# Edits to a minibinder against shikimate kinase

The target was shikimate kinase from Arcanobacterium, an enzyme on the pathway to aromatic amino acids. Its site comprised a strand edge and the surrounding helices and loops. All structures and outcomes here were computed, with binding predicted from a model rather than measured.

Target sequence: MTVVFLIGAPGTGKSAAVRELDKRGWIVADIDSIVHSTGRTPEQYILDDDLASLRGIYRDIFMQLVRDIERFPTADYALALPSQLICDDDGTSIDPVVSRTLEQLRAAEYTQGNVYVVGLIANISKLMLRNGLMGNRGVNPVLPRKTLRELNSRFEVMMQVLTADIIDTSDIAIADVVADIERICGRLLEK

Starting binder, 65 residues: PPPLQEVYFLPDGSLNIVSKDASDEMVEVVERLAYGGPSEEEREDLLERLEELKEEFVERKRRLR

Here is the predicted structure of the unmutated complex.
């Protein structure tokens, strides 16, 4: 069995990737989408300045998904993890629950070490387009391109702490992204 | 796009995450656990049935691989 954690900034294709993996027989989860189903969205938590509760619900959902994997360890699982679950507010350290869980899953006999973290990246122009950050949206100016590059670079550094397996999604179709994910996961089983 | 899962909060404070392509029976069982106020005996039967339904769902996904 295989466990994949998908990480990446908004606009890199995490949600599309897990939807495609679902069609291919993976058991998938998109943690931001699950929060939506609770009736209070991640955006509503942010607007209410209640980031502590948002992180709490992210962590509760994540831990329940891990328990589900441990209970039914015979399927392949892919989890799209939100950035605010993975690292602190400063973007300088990995959440210790995430790092400890990775260690525990990799050590568990039922995984046989088949636990992967895959980072999705895209160039700044694609991120801006996909997130709707290009142009004026009526009232607020678009953030300076330099500032967006610095934020994106900081997140990419954090991704590299967790994984060397990075896929650039800028110019490939979702089917090719998923093919790359499955190739990364199958390299230990290529016989 | 529609969500792939929903979360149900059970009265004991635990979470149950259910795929949108889960069987109608699984959704019914989880809704009874979450909202139906079952007796202690009924709750145990529902939890046992839920375990069986989740095993069937996992096997169905494995067959698609």
């Amino acid at each position: 069995m295989t466990v994949v954690f998908l990480i990446g900034a908004p606009g890199t294709g995490k949600s599309a990737a897990v939807r495609e993996l679902d069609k291919r027989g993976w058991i998938v989860a998109d943690i931001d989408s699950i929060v939506h189903s609770t009736g209070r969205t991640p955006e509503q938590y942010i607007l209410d300045d209640d980031l502590a509760s948002l992180r709490g619900i992210y962590r509760d959902i994540f831990m329940q998904l891990v328990r589900d994997i441990e209970r039914f360890p015979t399927a392949d699982y892919a989890l799209a993890l939100p950035s605010q679950l993975i690292c602190d507010d400063d973007g300088t350290s990995i959440d210790p629950v995430v790092s400890r869980t990775l260690e525990q899953l990799r050590a568990a006999e039922y995984t046989q070490g088949n636990v992967y973290v895959v980072g999705l990246i895209a160039n700044i122009s694609k991120l801006m387009l996909r997130n709707g950050l290009m142009g004026n949206r009526g009232v607020n100016p678009v953030l300076p391109r330099k500032t967006l590059r610095e934020l994106n670079s900081r997140f990419e550094v954090m991704m590299q702490v967790l994984t060397a397996d990075i896929i650039d999604t800028s110019d490939i179709a979702i089917a090719d992204v998923v093919a790359d994910i499955e190739r990364i996961c199958g390299r230990l089983l290529e016989k | 796009p529609p969500p792939l899962q929903e979360v149900y909060f059970l009265p004991d404070g635990s979470l149950n995450i259910v795929s949108k392509d889960a069987s109608d029976e699984m959704v019914e069982v989880v809704e009874r656990l979450a909202y139906g106020g079952p007796s202690e005996e009924e709750r145990e039967d529902l939890l046992e049935r839920l375990e069986e339904l989740k095993e069937e769902f996992v096997e169905r996904k494995r067959r698609l691989r």

The binder's N-terminal loop and two strands lay along target Arg19, Ile34 and Gln64, while its second helix covered target Ile27 and Phe72. Each mutant was made from, and compared with, the best design so far.

## P1H and V7L

Binder Pro1 touched target Arg19, and binder Val7 touched target Ile34. Predicted binding was essentially unchanged, and the starting design stayed. Both contacts survived, while the longer leucine reached target Ile61 and its backbone hydrogen-bonded to target Ser37, without evident benefit.

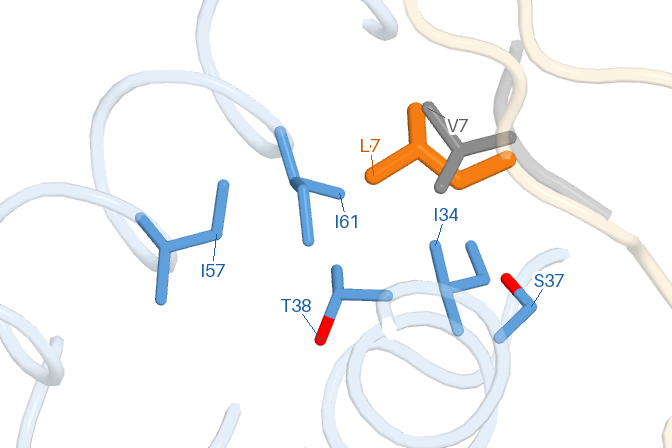
V7L near target Ile34, Ser37 and Ile61, with the old side chain gray, the new one orange and target residues blue. These views use one predicted model apiece and draw its polar contacts as dashes; the text follows the consensus of the predictions, so the two can differ.

## E6D, E51S, F57L and R62K

Binder Glu6 grazed target Ser37, and binder Glu51 paired with target Arg71. Binder Phe57 and Arg62 rested on target Ile27 and Thr74, respectively. The mutant was predicted to bind far more weakly. The binder shifted, losing the salt bridge and the packing at position 57; several helix contacts weakening together may explain the movement.

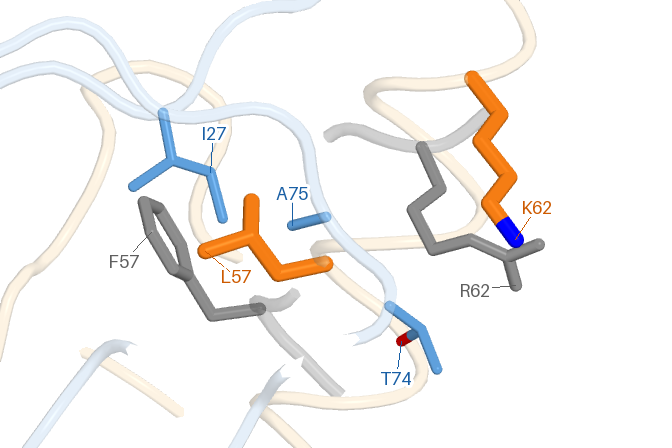
R62K and F57L near target Ile27, Thr74 and Ala75.

## P3D and K61V

Binder Pro3 brushed target Arg19 and Ser33, while binder Lys61 formed a salt bridge with target Asp22 and lay across target Gly25 and Ile27. This mutant came out far behind in the prediction, with no reliable placement. Branched valine may suit this helical position poorly, although either edit could have been responsible.

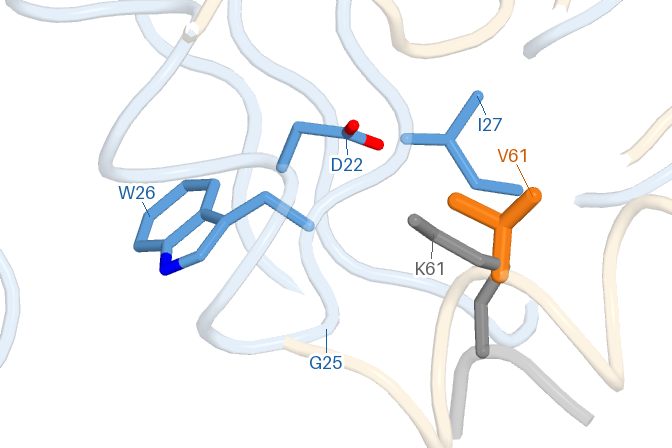
K61V overlaid on the earlier pose, near target Asp22 and Ile27.

## L15H, D21H, V58F and K61R

Binder Leu15 packed against target Asp60, Ile61 and Gln64, and binder Val58 against target Ile27 and Phe72. Binder Asp21 and Lys61 both lay by target Asp22. The result was a poorer predicted binder. The histidines gained hydrogen bonds and arginine kept the salt bridge, but Leu15's packing vanished. Bulky Phe58 may also have displaced its binder neighbours, which lost packing on target Ile27 and Phe72.

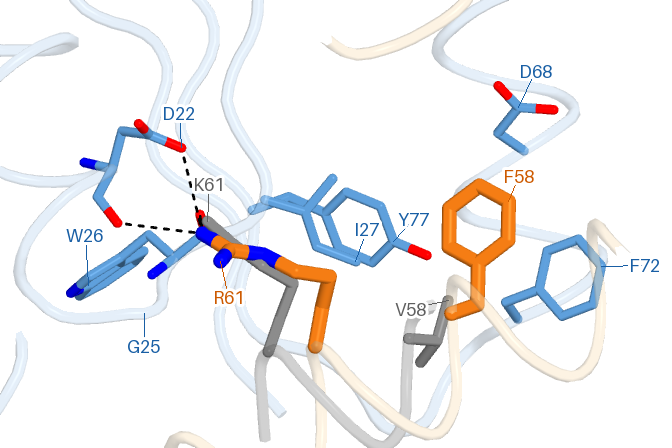
K61R and V58F near target Asp22, Ile27 and Phe72.

## K61A and R62Y

Binder Lys61 paired with target Asp22, and binder Arg62 hydrogen-bonded to the backbone of target Thr74. Predicted binding was much weaker, and no dependable pose emerged. The rigid tyrosine may have fitted poorly beside that target loop, but its effect was inseparable from the alanine's.

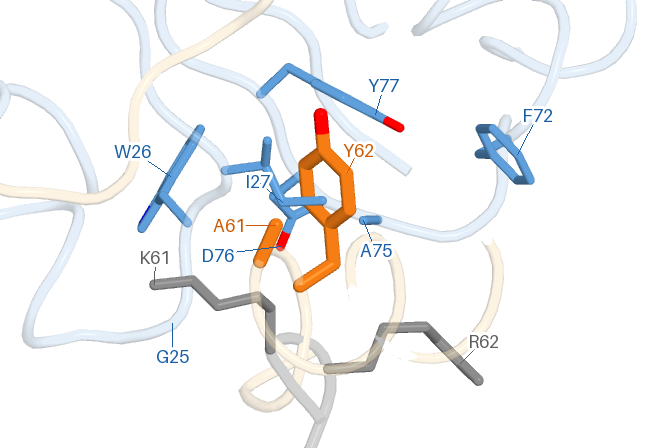
K61A and R62Y overlaid on the earlier pose, near target Ile27 and Ala75.

## E51D and R62L

Binder Glu51 contacted target Arg71 and Phe72, and binder Arg62 contacted target Thr74 and Ala75. The mutant came out level in the prediction and was not kept. Aspartate preserved the salt bridge, and leucine still touched target Thr74, suggesting that arginine's hydrogen bond was dispensable.

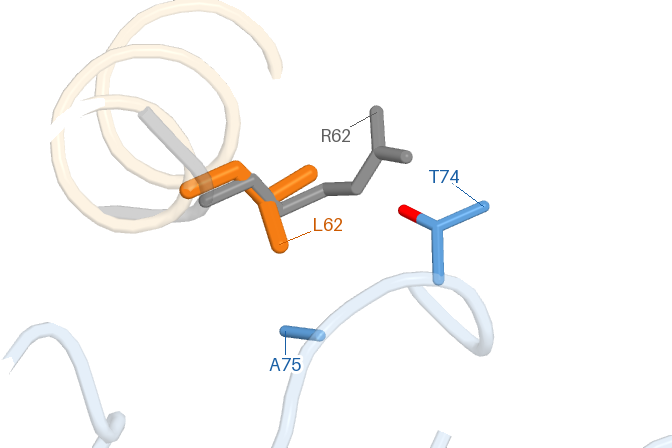
R62L near target Thr74 and Ala75.

## P2K and Q5R

Binder Pro2 made a backbone hydrogen bond to target Arg19. Binder Gln5 bonded to the backbone of target Val28 and Asp30 and touched target Ala29 and Ile34. The mutant was a far poorer predicted binder. The pose moved, and neither new residue held a steady contact. Positive charges were plausibly unwelcome beside an arginine and a hydrophobic patch.

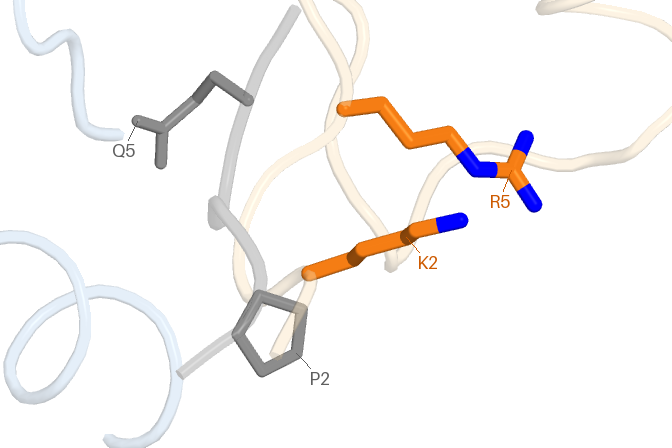
Q5R and P2K, with the old binder overlaid on the new pose and no target residue near enough to draw.

## L10F and E51D

Binder Leu10 had no lasting target contact, while binder Glu51 paired with target Arg71. The mutant was predicted to bind more tightly and became the best design so far. Aspartate kept the pairing, binder Lys54 gained a salt bridge to target Asp68, and binder Ile17 reached target Ile61. Phe10 stayed clear of the target, so any contribution from it was presumably indirect.

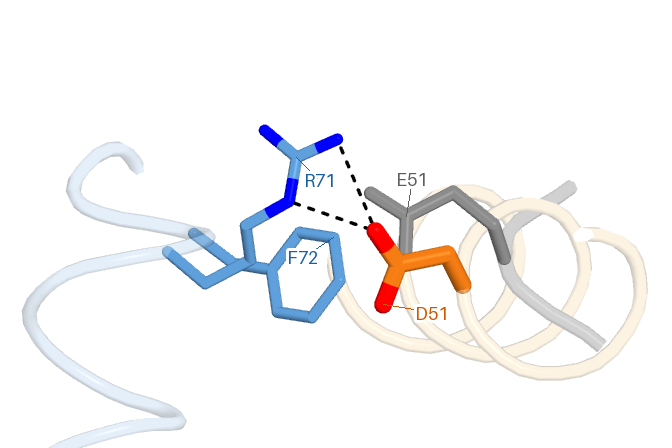
E51D near target Arg71 and Phe72.

## L4I, L15Q, F57Y and R65F

Binder Leu4 touched target Arg19 and Asp22; binder Leu15, target Asp60, Ile61 and Gln64; and binder Phe57, faintly, target Ile27. Binder Arg65 paired with target Asp76 and Glu182. The mutant fell far behind in the prediction. Uncharged phenylalanine forfeited those salt bridges, and positions 4 and 15 lost packing, all probably contributing.

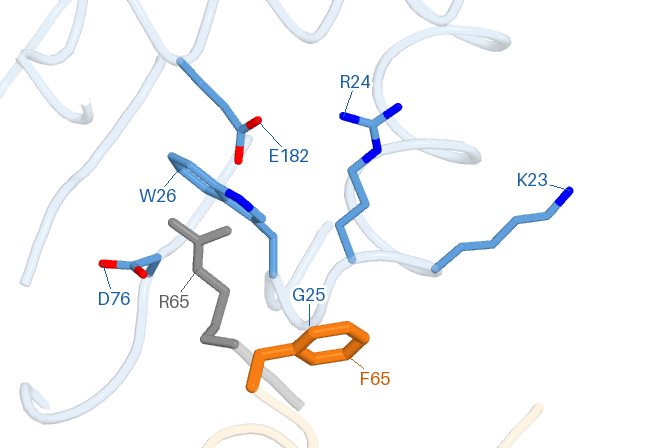
R65F near target Trp26, Asp76 and Glu182.

## Q5M, E6T, V7A and V58A

Binder Gln5 bonded to the target backbone and, like binder Val7, touched target Ile34. Binder Glu6 grazed target Ser37, and binder Val58 met target Ile27 and Phe72. This was a better predicted binder, and all four edits were carried forward.

Methionine gave up the hydrogen bonds but still packed on target Ala29 and Ile34. Ala7's backbone bonded to target Ser37, Thr6 and Ala58 made only light contact, and binder Lys20 gained a salt bridge to target Asp22. Smaller side chains may have let the binder settle differently, though no edit was isolated.

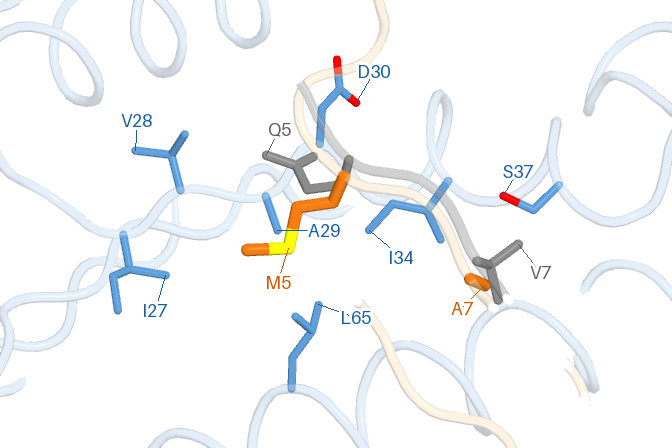
Q5M and V7A near target Ala29, Ile34 and Ser37.

## P2E and K20Y

Binder Pro2 bonded through its backbone to target Arg19, and binder Lys20 paired with target Asp22. The mutant was predicted to bind more weakly. The backbone bond persisted, but tyrosine replaced the salt bridge with a hydrogen bond and packing, perhaps a poorer match for an acidic partner.

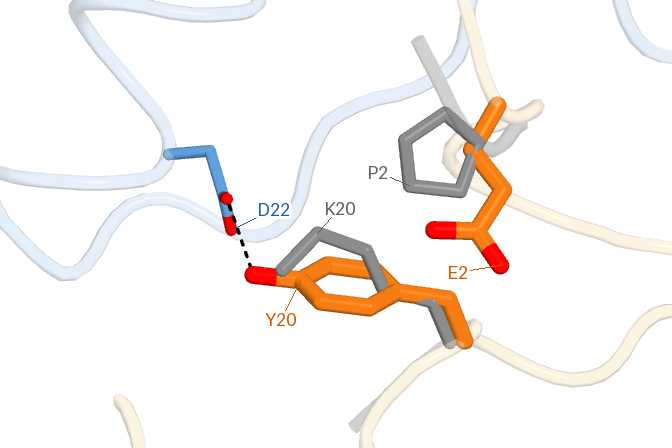
K20Y and P2E, with target Asp22.

## P1S, N16A, K54M and K61R

Binder Pro1 touched target Arg19, and binder Asn16 skimmed target Gln64. Binder Lys54 and Lys61 paired with target Asp68 and Asp22, respectively. Predicted binding hardly changed, and the edits were set aside. Arginine retained its salt bridge, while methionine kept only the packing on target Asp68 and Phe72, suggesting that charge at position 54 was optional.

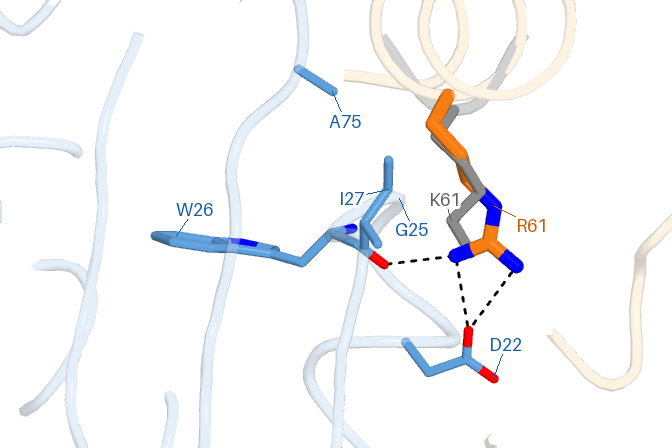
K61R near target Asp22, Trp26 and Ile27.

## I17Q and K61V

Binder Ile17 packed against target Ile61, Gln64 and Leu65, and binder Lys61 spanned target Asp22 and Ile27. The mutant came out far behind in the prediction and could not be placed reliably. Polar glutamine probably suited the hydrophobic patch badly, but valine again shared the suspicion.

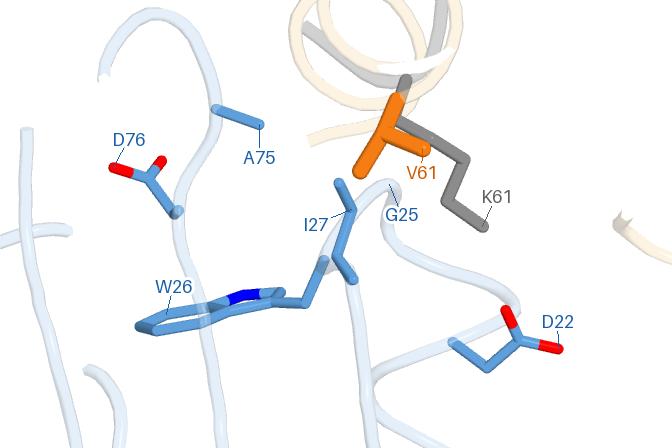
K61V overlaid on the earlier pose, near target Asp22 and Trp26.

## M5F, A7V, F9Y and E55D

Binder Met5 touched target Ala29 and Ile34, while binder Ala7 and Phe9 met target Ser37, the latter also covering target Thr38. Binder Glu55 lay on target Phe72. The mutant was a poorer predicted binder. Positions 5 and 7 gained contacts and Asp55 held its own, but Tyr9 and binder Leu4 lost packing, possibly because added bulk unseated the strand.

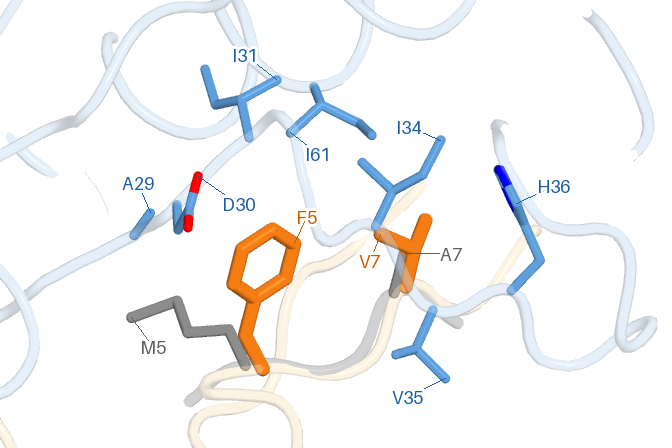
M5F and A7V near target Ala29, Ile34 and Ile61.

## L4I, F9L, E55Q and R62I

Binder Leu4 nestled among target Val18, Arg19, Asp22 and Val28, and binder Phe9 covered target Ser37 and Thr38. Binder Glu55 and Arg62 touched target Phe72 and Thr74, respectively. Weaker binding was predicted. Both helix positions kept their partners, but Ile4 missed target Val18 and Leu9 lost steady contact, pointing to the shapes of these two side chains.

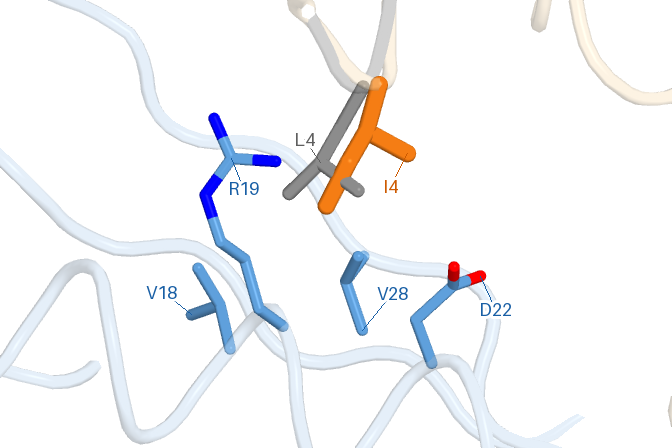
L4I near target Val18, Arg19 and Val28.

## L4A, M5N, A7I and D51E

Binder Leu4 and Met5 covered target Val18, Val28, Ala29 and Ile34. Binder Ala7 bonded to target Ser37, and binder Asp51 paired with target Arg71. The mutant was predicted to bind much more weakly. Ala4 made no stable contact, a likely cause. Asn5 bonded to the backbone of target Val28, Ile7 added packing and Glu51 kept its salt bridge, apparently without compensating.

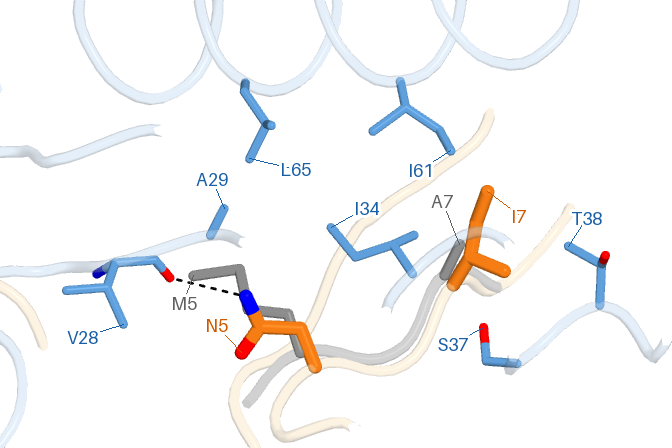
M5N and A7I near target Val28, Ile34 and Ile61.

## K61S and R62Q

Binder Lys61 paired with target Asp22 and bonded to the target backbone, while binder Arg62 touched target Thr74. The prediction was about even, and the best design so far stood. Serine retained only packing on target Ile27, and glutamine made glancing contacts. Lost lysine bonds alone therefore seemed an insufficient explanation for the earlier valine and alanine mutants.

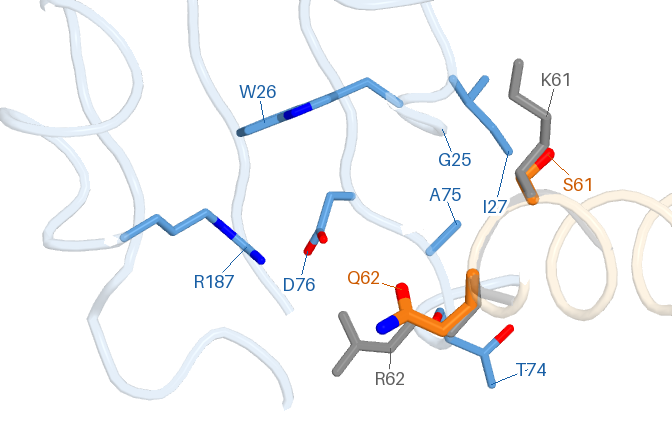
K61S and R62Q near target Ile27 and Thr74.

## M5Y, A58S, E59D and L64T

Binder Met5 packed on target Ala29 and Ile34. Binder Ala58 and Glu59 brushed target Thr74, and binder Leu64 brushed target Gly25. The mutant came out behind in the prediction, despite new hydrogen bonds from Ser58 and Asp59 to target Thr74. Tyrosine reached target Ile27 and Val28, perhaps crowding binder Leu4, which lost target Val18 and Val28.

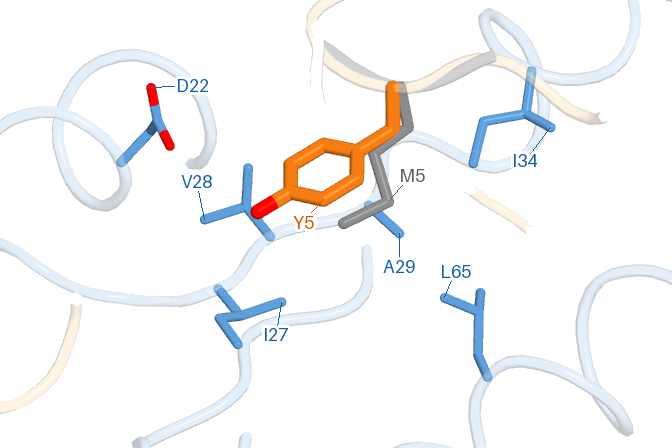
M5Y near target Ile27, Val28 and Ile34.

## The resulting design

The best design overall carried Q5M, E6T, V7A, L10F, E51D and V58A. It was predicted to bind far more tightly than the start, with a confidently modelled interface.

Final sequence: PPPLMTAYFFPDGSLNIVSKDASDEMVEVVERLAYGGPSEEEREDLLERLDELKEEFAERKRRLR

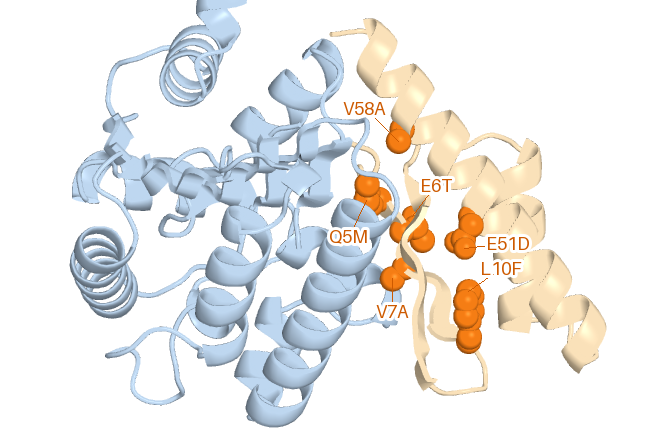
The final complex, with the target pale blue, the binder pale orange and side chains differing from the start as orange spheres.

Although the edits always came in groups, the predictions favored hydrophobic packing from the binder's N-terminal half: Leu4 against target Val18 and Val28, Met5 against target Ala29 and Ile34, Phe9 over target Thr38, and Leu15 and Ile17 around target Gln64. Small alanines at binder positions 7 and 58 accompanied a gain.

Around this packing they favored complementary charges, with binder Lys20 facing target Asp22, binder Asp51 facing target Arg71, and binder Arg65 facing target Asp76 and Glu182. Binder positions 1, 54 and 62 tolerated some substitution, and position 61 accepted lysine, arginine or serine. The predictions argued against mutants that shortened or branched position 4, put an aromatic ring or positive charge at 5, made 15 or 17 polar, or placed valine at 61.